Reading the interface of a minibinder against a Rhodococcus protein

The starting design is an 83-residue helical minibinder that rests its second and third helices against a bacterial Pleckstrin homology domain-containing protein from Rhodococcus.

Target sequence: MTTMRIDDGTLRVRLTTFEKIAGLIGNVDVPLTSIRKVEAHQDGLSAVRGIRAPGLGLPRVRNIGSWRGPGRNDLVSVRRGQPALRIELEGHKRTALVLGADDAEQWAHKLRTAASC

Starting binder sequence: QSIIARLMRELVEVYRDFVEFVEENGEDEEEGEEVMEFMKEFFKEMVEEVYENAKSEEEAIRILERYLNTLKRIYERFKKYFQ

Predicted complex (target, then binder):
């Protein structure tokens, strides 16, 4: 299961081995000062923006990988029917993190508070 | 023997090889469990997509070919990761 924690002013995201392989992605740490906007979505598929880079997934069910476009390099790991966070960043190589979490609404409030956005 | 039957046989064969590879080369039980859960979703979605969207045998074949190619790519990616 993808996990998140806030430690030392940093949001630390840890992906499973499956997520890393299927999406050709890795763990990511983002300073809270890089967070500009946090959205909670009831269905994670609705939080995805852009065009999937060559990768793996079931487009209607499970999206794992990088989503790209002009000014976009989003890290995505979401499931149909699972709530998700969309965390928009500035000053980071990723433009957003889009992560499935059953408690996405609670996390959104926590992150907005911690990042003063 | 129909094209659909051949595609289904190939899908099952690749699935079997992939699962055996993960069982032999994976580092822990959690990797195997996650792969099995993904494969369950994979086949469920494949069947649902054919049922919902294929208006002809030709469309069903195209959907199954897409799923077969996806599964082969997943397996190749796992092989590269563990080599």
């Amino acid at each position: 299961m993808t996990t998140m924690r806030i430690d030392d002013g940093t949001l630390r995201v840890r992906l499973t081995t499956f997520e890393k392989i299927a999406g050709l992605i890795g763990n990511v740490d983002v300073p809270l000062t890089s967070i500009r906007k946090v959205e909670a979505h009831q269905d994670g598929l609705s939080a995805v923006r852009g065009i999937r880079a060559p990768g793996l997934g079931l487009p209607r069910v499970r999206n794992i990988g990088s989503w790209r476009g002009p000014g976009r390099n989003d890290l995505v790991s979401v499931r149909r029917g699972q709530p998700a966070l969309r965390i928009e960043l500035e000053g980071h190589k990723r433009t957003a993190l889009v992560l499935g979490a059953d408690d996405a609404e609670q996390w959104a409030h926590k992150l907005r508070t911690a990042a003063s956005c | 023997q129909s094209i659909i039957a051949r595609l289904m046989r190939e899908l099952v064969e690749v699935y079997r090889d992939f699962v055996e590879f993960v069982e032999e080369n994976g580092e822990d039980e959690e990797e195997g469990e996650e792969v099995m859960e993904f494969m369950k979703e994979f086949f469920k979605e494949m069947v649902e997509e054919v049922y919902e969207n294929a208006k002809s045998e030709e469309e069903a074949i195209r959907i199954l070919e897409r799923y077969l190619n996806t599964l082969k790519r997943i397996y190749e990616r796992f092989k590269k990761y563990f080599q």

Binder residues V35, F38 and F42 on helix 2, together with I74, F78 and Y81 on helix 3, cover a nonpolar patch formed by the target's F18, I21, L56 and L58. Alongside it, the binder's E41, E45 and E52 make salt bridges to a group of target arginines, R60, R79 and R80. All structures and binding changes here come from a computational model, with nothing measured.

The first mutant, Y67->I on helix 3, is predicted to diminish binding severely. The tyrosine only grazes target L58, yet with isoleucine the model cannot place the binder reliably. So light a contact hardly explains the loss, though a beta-branched side chain may fill the space poorly compared with a flat ring. The starting design remains the current lead.

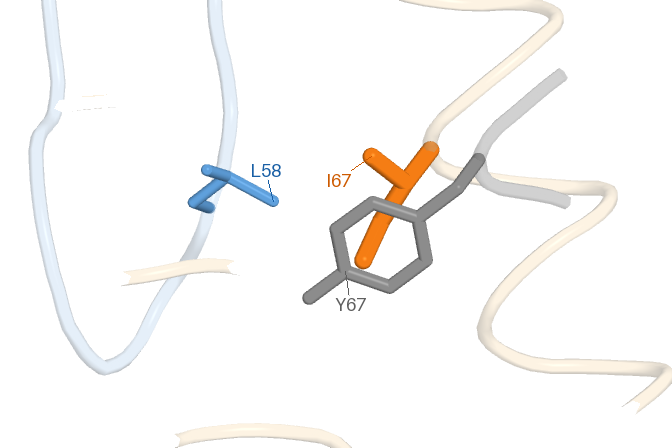
Y67->I beside target L58, with the old side chain in gray, the new one in orange and the target in blue. Dashes in these pictures mark polar contacts in a single prediction; a bond that most other predictions lack is treated as absent in the text.

E20->R/Y67->F is predicted to boost binding. Binder position 20, on helix 1, has no lasting target contact with either side chain. F67 keeps the ring, drops the hydroxyl and now sits against target L58, a natural partner for a fully nonpolar group. That makes F67 the likelier contributor, although the pair is not separated. Both replacements go into the current lead.

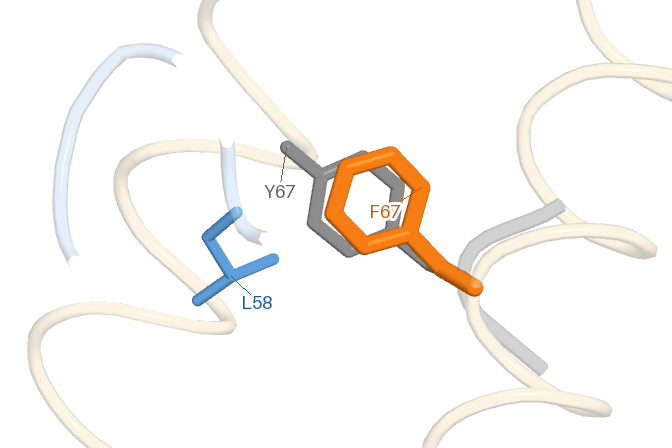
Y67->F next to target L58.

E37->D, on helix 2, is predicted to be neutral. The shorter acid turns a marginal contact with target R79 into a salt bridge, and binder E31 gains a hydrogen bond to target T17. Exposed polar pairs compete with water, which may be why they add so little. E37 stays.

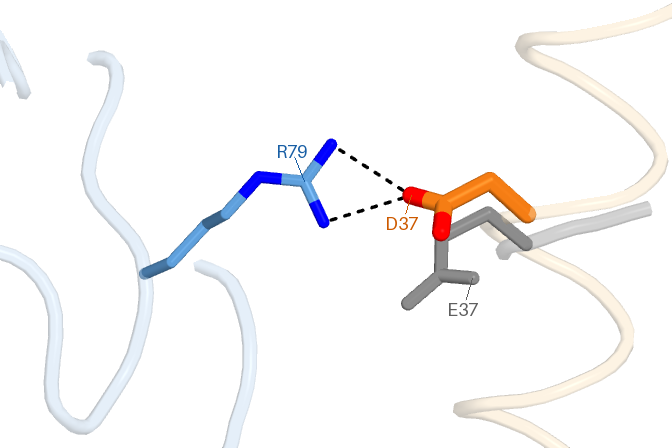
E37->D with target R79.

With R77->N on helix 3, the design is more likely to bind, by the model. The arginine lies against target I21 and L24 and hydrogen-bonds to the backbone of A22. Asparagine keeps both nonpolar contacts and bonds to the backbone of target I21 instead. A short, neutral side chain plausibly suits this greasy spot better than a long, charged one. The gain comes even though binder F42 loses touch with target L58 and binder R73 ends up near the like-charged target R52. N77 is carried forward.

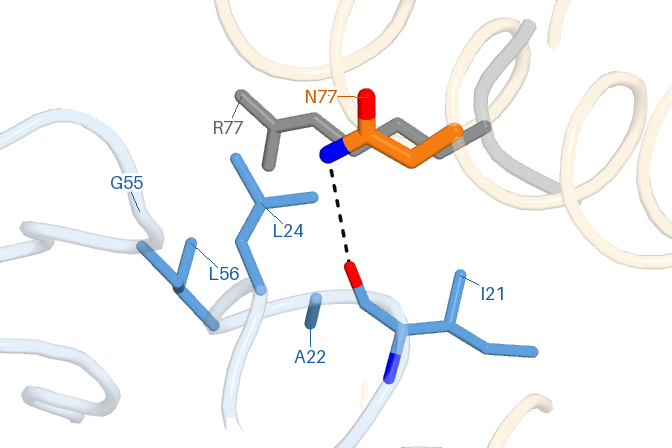
R77->N among target I21, A22, L24, G55 and L56.

F82->Y, at the end of helix 3, is predicted to be strongly beneficial. Phenylalanine only brushes target I21, whereas tyrosine settles onto it. Elsewhere, binder E30 gains a hydrogen bond to the backbone of target M1 and binder F42 returns to target L58, while binder Y81 leaves target T17. Tyrosine may suit this edge because its ring can cover I21 while its hydroxyl stays in water. This mutant becomes the current lead.

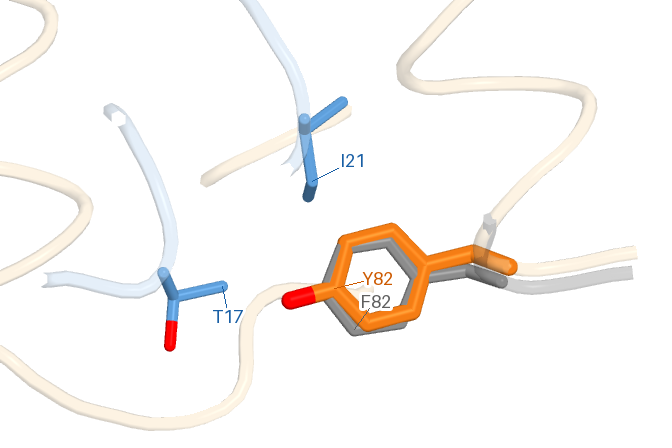
F82->Y near target T17 and I21.

E48->Q/F67->A is far less likely to bind, by the model. On helix 2, neutral glutamine gives up the salt bridge to target R60, and on helix 3, alanine no longer reaches target L58. Binder Y82 also comes off target I21. A charge pair and nonpolar contacts disappear together, so the blame cannot be divided. Neither replacement is kept.

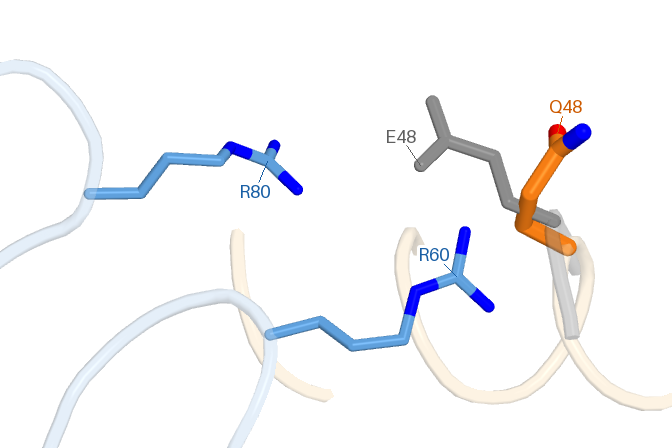
E48->Q with target R60 and R80.

Y81->F is predicted to leave binding about where it was. Either ring at this helix 3 position leans on target I21, which suggests that the hydroxyl matters little here. The current lead keeps its tyrosine.

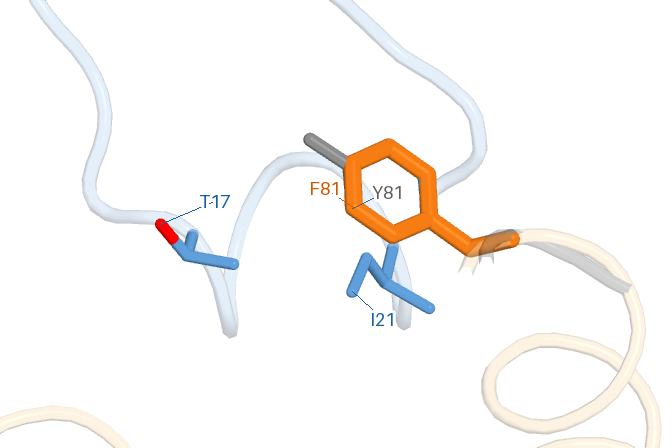
Y81->F beside target T17 and I21.

The prediction for I3->E is also neutral. This helix 1 position makes no persistent contact with the target before or after, so the new charge has no partner across the interface. I3 is retained.

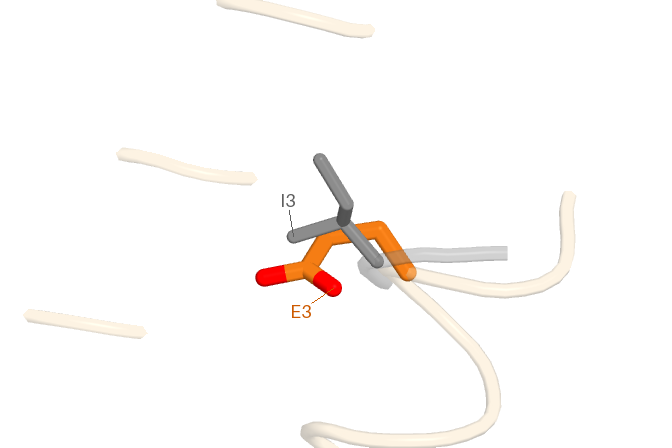
I3->E, with no target residue close enough to be drawn.

E45->H/N77->E is predicted to be highly deleterious. In the current lead, E45 bridges to both R60 and R80 of the target. Histidine touches target L58 and V61 but makes neither bridge. Glutamate at binder position 77 contacts target L24 and L56 and loses the hydrogen bond to the I21 backbone, perhaps because a carboxylate cannot donate one as an amide can. Other contacts go too, including the bridge from binder E52 to target R60. Either replacement could be responsible, and both are dropped.

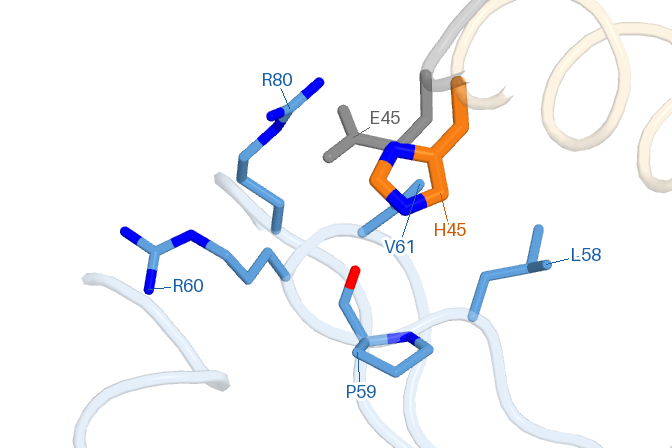
E45->H amid target L58, P59, R60, V61 and R80.

A large fall in binding is predicted for F42->W/E45->R, both on helix 2. The original residues contact target L58 and bridge to target R60 and R80, respectively, but the mutant has no dependable bound arrangement to inspect. Tryptophan may be too bulky, and arginine would put a positive charge beside two others. The current lead stands.

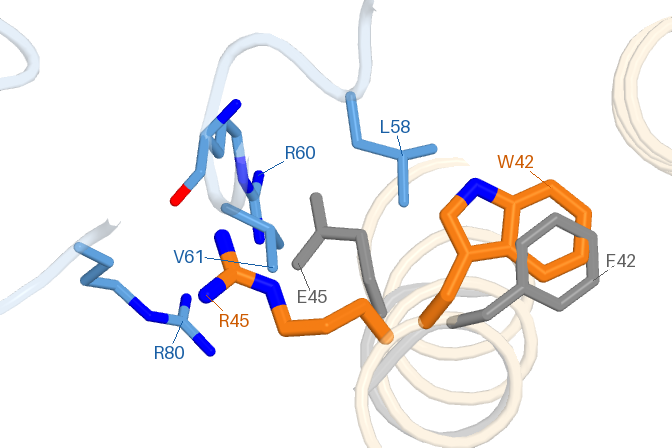
F42->W/E45->R laid onto the earlier design's pose, with target L58, R60, V61 and R80.

V12->E/E30->D is predicted to diminish binding. Binder position 12, on helix 1, has no stable target contact either way, while the shorter D30 on helix 2 loses the hydrogen bond to the backbone of target M1. The cost could come from that bond, or from a charge at position 12 unsettling the binder's own fold. Neither is adopted.

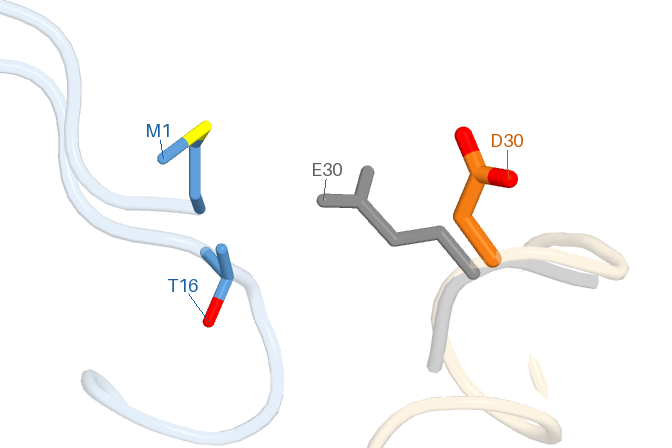
E30->D near target M1 and T16.

F42->A alone makes the design much less likely to bind, by the model. Alanine still touches target L58, but offers it far less surface than a ring does. Binder E45 loses its bridge to target R80 and binder Y82 leaves target I21. New contacts with target T17 and R80 do not compensate. The phenylalanine probably helps seat helix 2, and it stays.

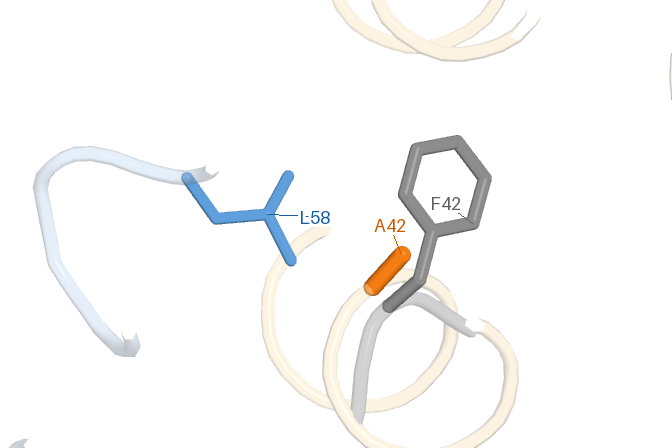
F42->A against target L58.

E34->M is predicted to weaken binding sharply. This helix 2 glutamate hydrogen-bonds to target T16, lies against T16 and F18, and forms a salt bridge with target R62. With methionine, the model finds no convincing way to dock the binder. Methionine is similar in length but nonpolar, so the carboxylate is likely what counts. E34 is kept.

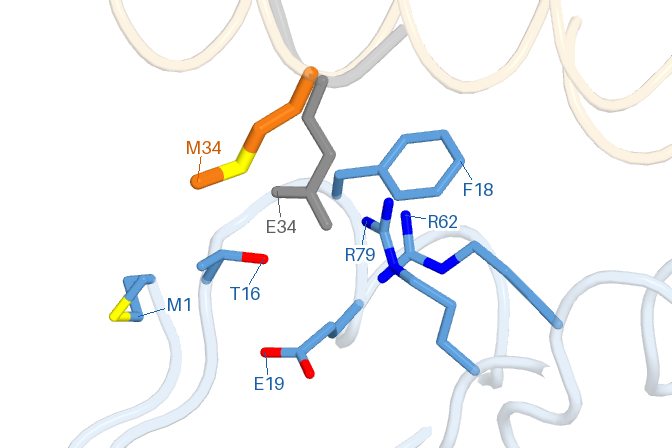
E34->M surrounded by target M1, T16, F18, E19, R62 and R79.

The helix 2 mutant E31->S/E48->Y is predicted to be very deleterious. Serine only skims target T17, where the glutamate made full contact, and tyrosine lies along target R60 without replacing the salt bridge. The binder's E27, E52 and Y82 also lose their links to target T17, R60 and I21, respectively. The damage is spread too widely to pin on one replacement, and the current lead is unchanged.

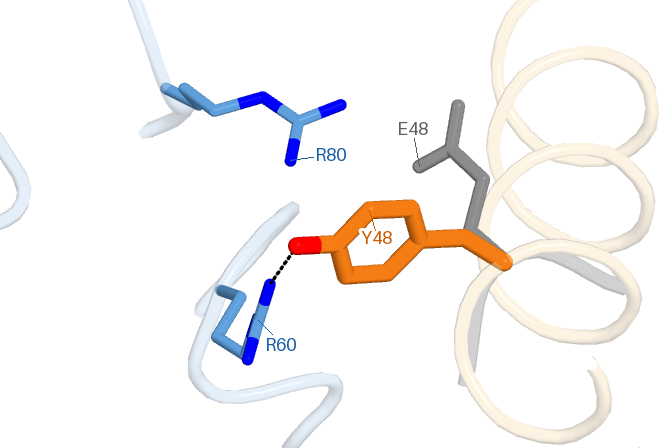
E48->Y beside target R60 and R80.

E48->W/F78->V is likewise predicted to diminish binding greatly. Tryptophan trades the salt bridge to target R60 for simple contact. On helix 3, F78 spans target F18 and I21, whereas valine reaches only I21. Binder V35 also loses target F18, and two binder glutamates let go of target T17. Both the missing charge and the poorer cover over F18 are plausible causes. The mutant is set aside.

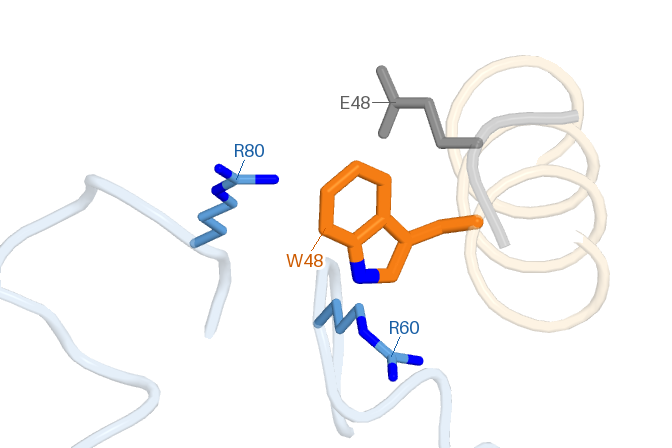
E48->W with target R60 and R80.

For F78->E, the model predicts a steep loss of binding. The ring's contacts with target F18 and I21 give way to a complex too uncertain to interpret. Burying a carboxylate against two nonpolar side chains is costly, which is the likely explanation. F78 remains.

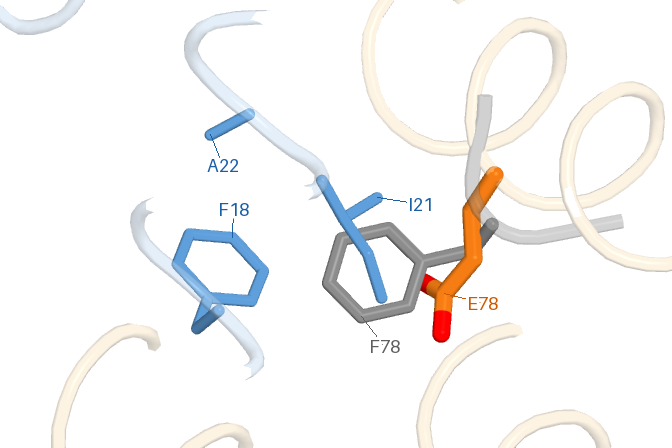
F78->E near target F18, I21 and A22.

E49->R/I74->L is predicted to be beneficial. On helix 3, leucine contacts target A22 where isoleucine contacted target L56. On helix 2, a glutamate that scarcely reaches target R60 becomes an arginine close to it, which would ordinarily be unfavorable, and binder E52 loses its bridge to R60. Meanwhile, binder F38 gains contact with target R62 and binder E41 bridges to target R80. A small reseating may outweigh the repulsion, but the contacts do not settle which replacement helps. Both are kept.

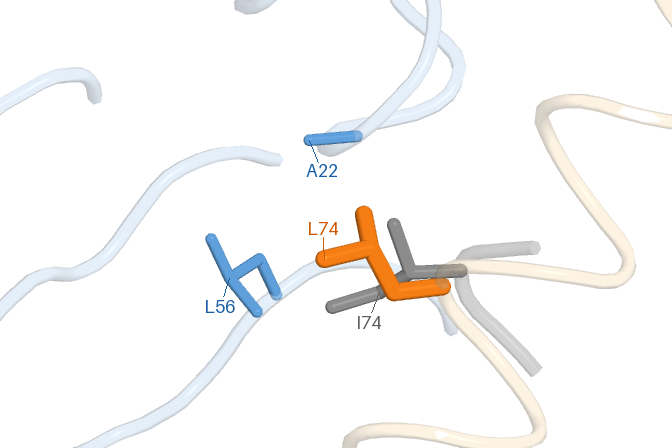
I74->L with target A22 and L56.

That mutant is the best design overall. It carries E20->R/E49->R/Y67->F/I74->L/R77->N/F82->Y, has a confidently modelled interface, and is predicted to be far more likely to bind than the starting design.

Final binder sequence: QSIIARLMRELVEVYRDFVRFVEENGEDEEEGEEVMEFMKEFFKEMVERVYENAKSEEEAIRILERFLNTLKRLYENFKKYYQ

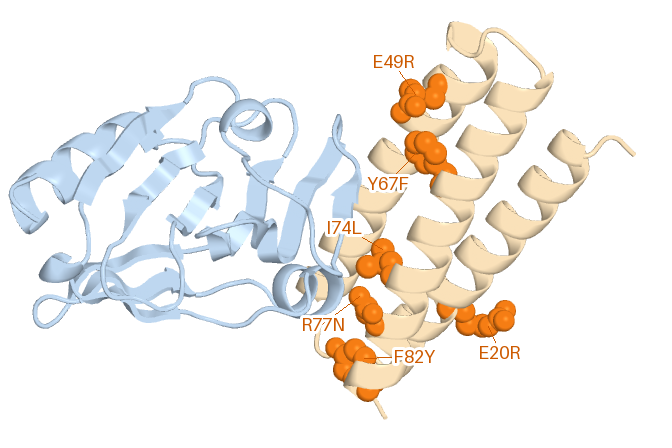
The whole final complex, with the target in pale blue, the binder in pale orange and the side chains that differ from the start as orange spheres.

Against this target, the predictions favor aromatic cover over the nonpolar patch. In the binder, that means F38 across target F18, L56 and L58, F42 and F67 on L58, and F78 across F18 and I21. Around target I21, they favor asparagine over arginine at binder position 77, accept tyrosine or phenylalanine at 81, and strongly prefer tyrosine at 82. Leucine fits at 74, though it and F67 are supported only as parts of paired replacements.

They also favor glutamates along binder helix 2, facing the target's arginines. The clearest case is E34, which engages target T16 and R62. Binder E45 and E48, near target R60 and R80, look worth keeping too, although that evidence comes from double mutants. By the model, the things to avoid are exchanging the central rings for smaller aliphatic side chains, putting a charge against target F18 and I21, and removing those key acids. An extra salt bridge alone, as at binder position 37, need not improve predicted binding.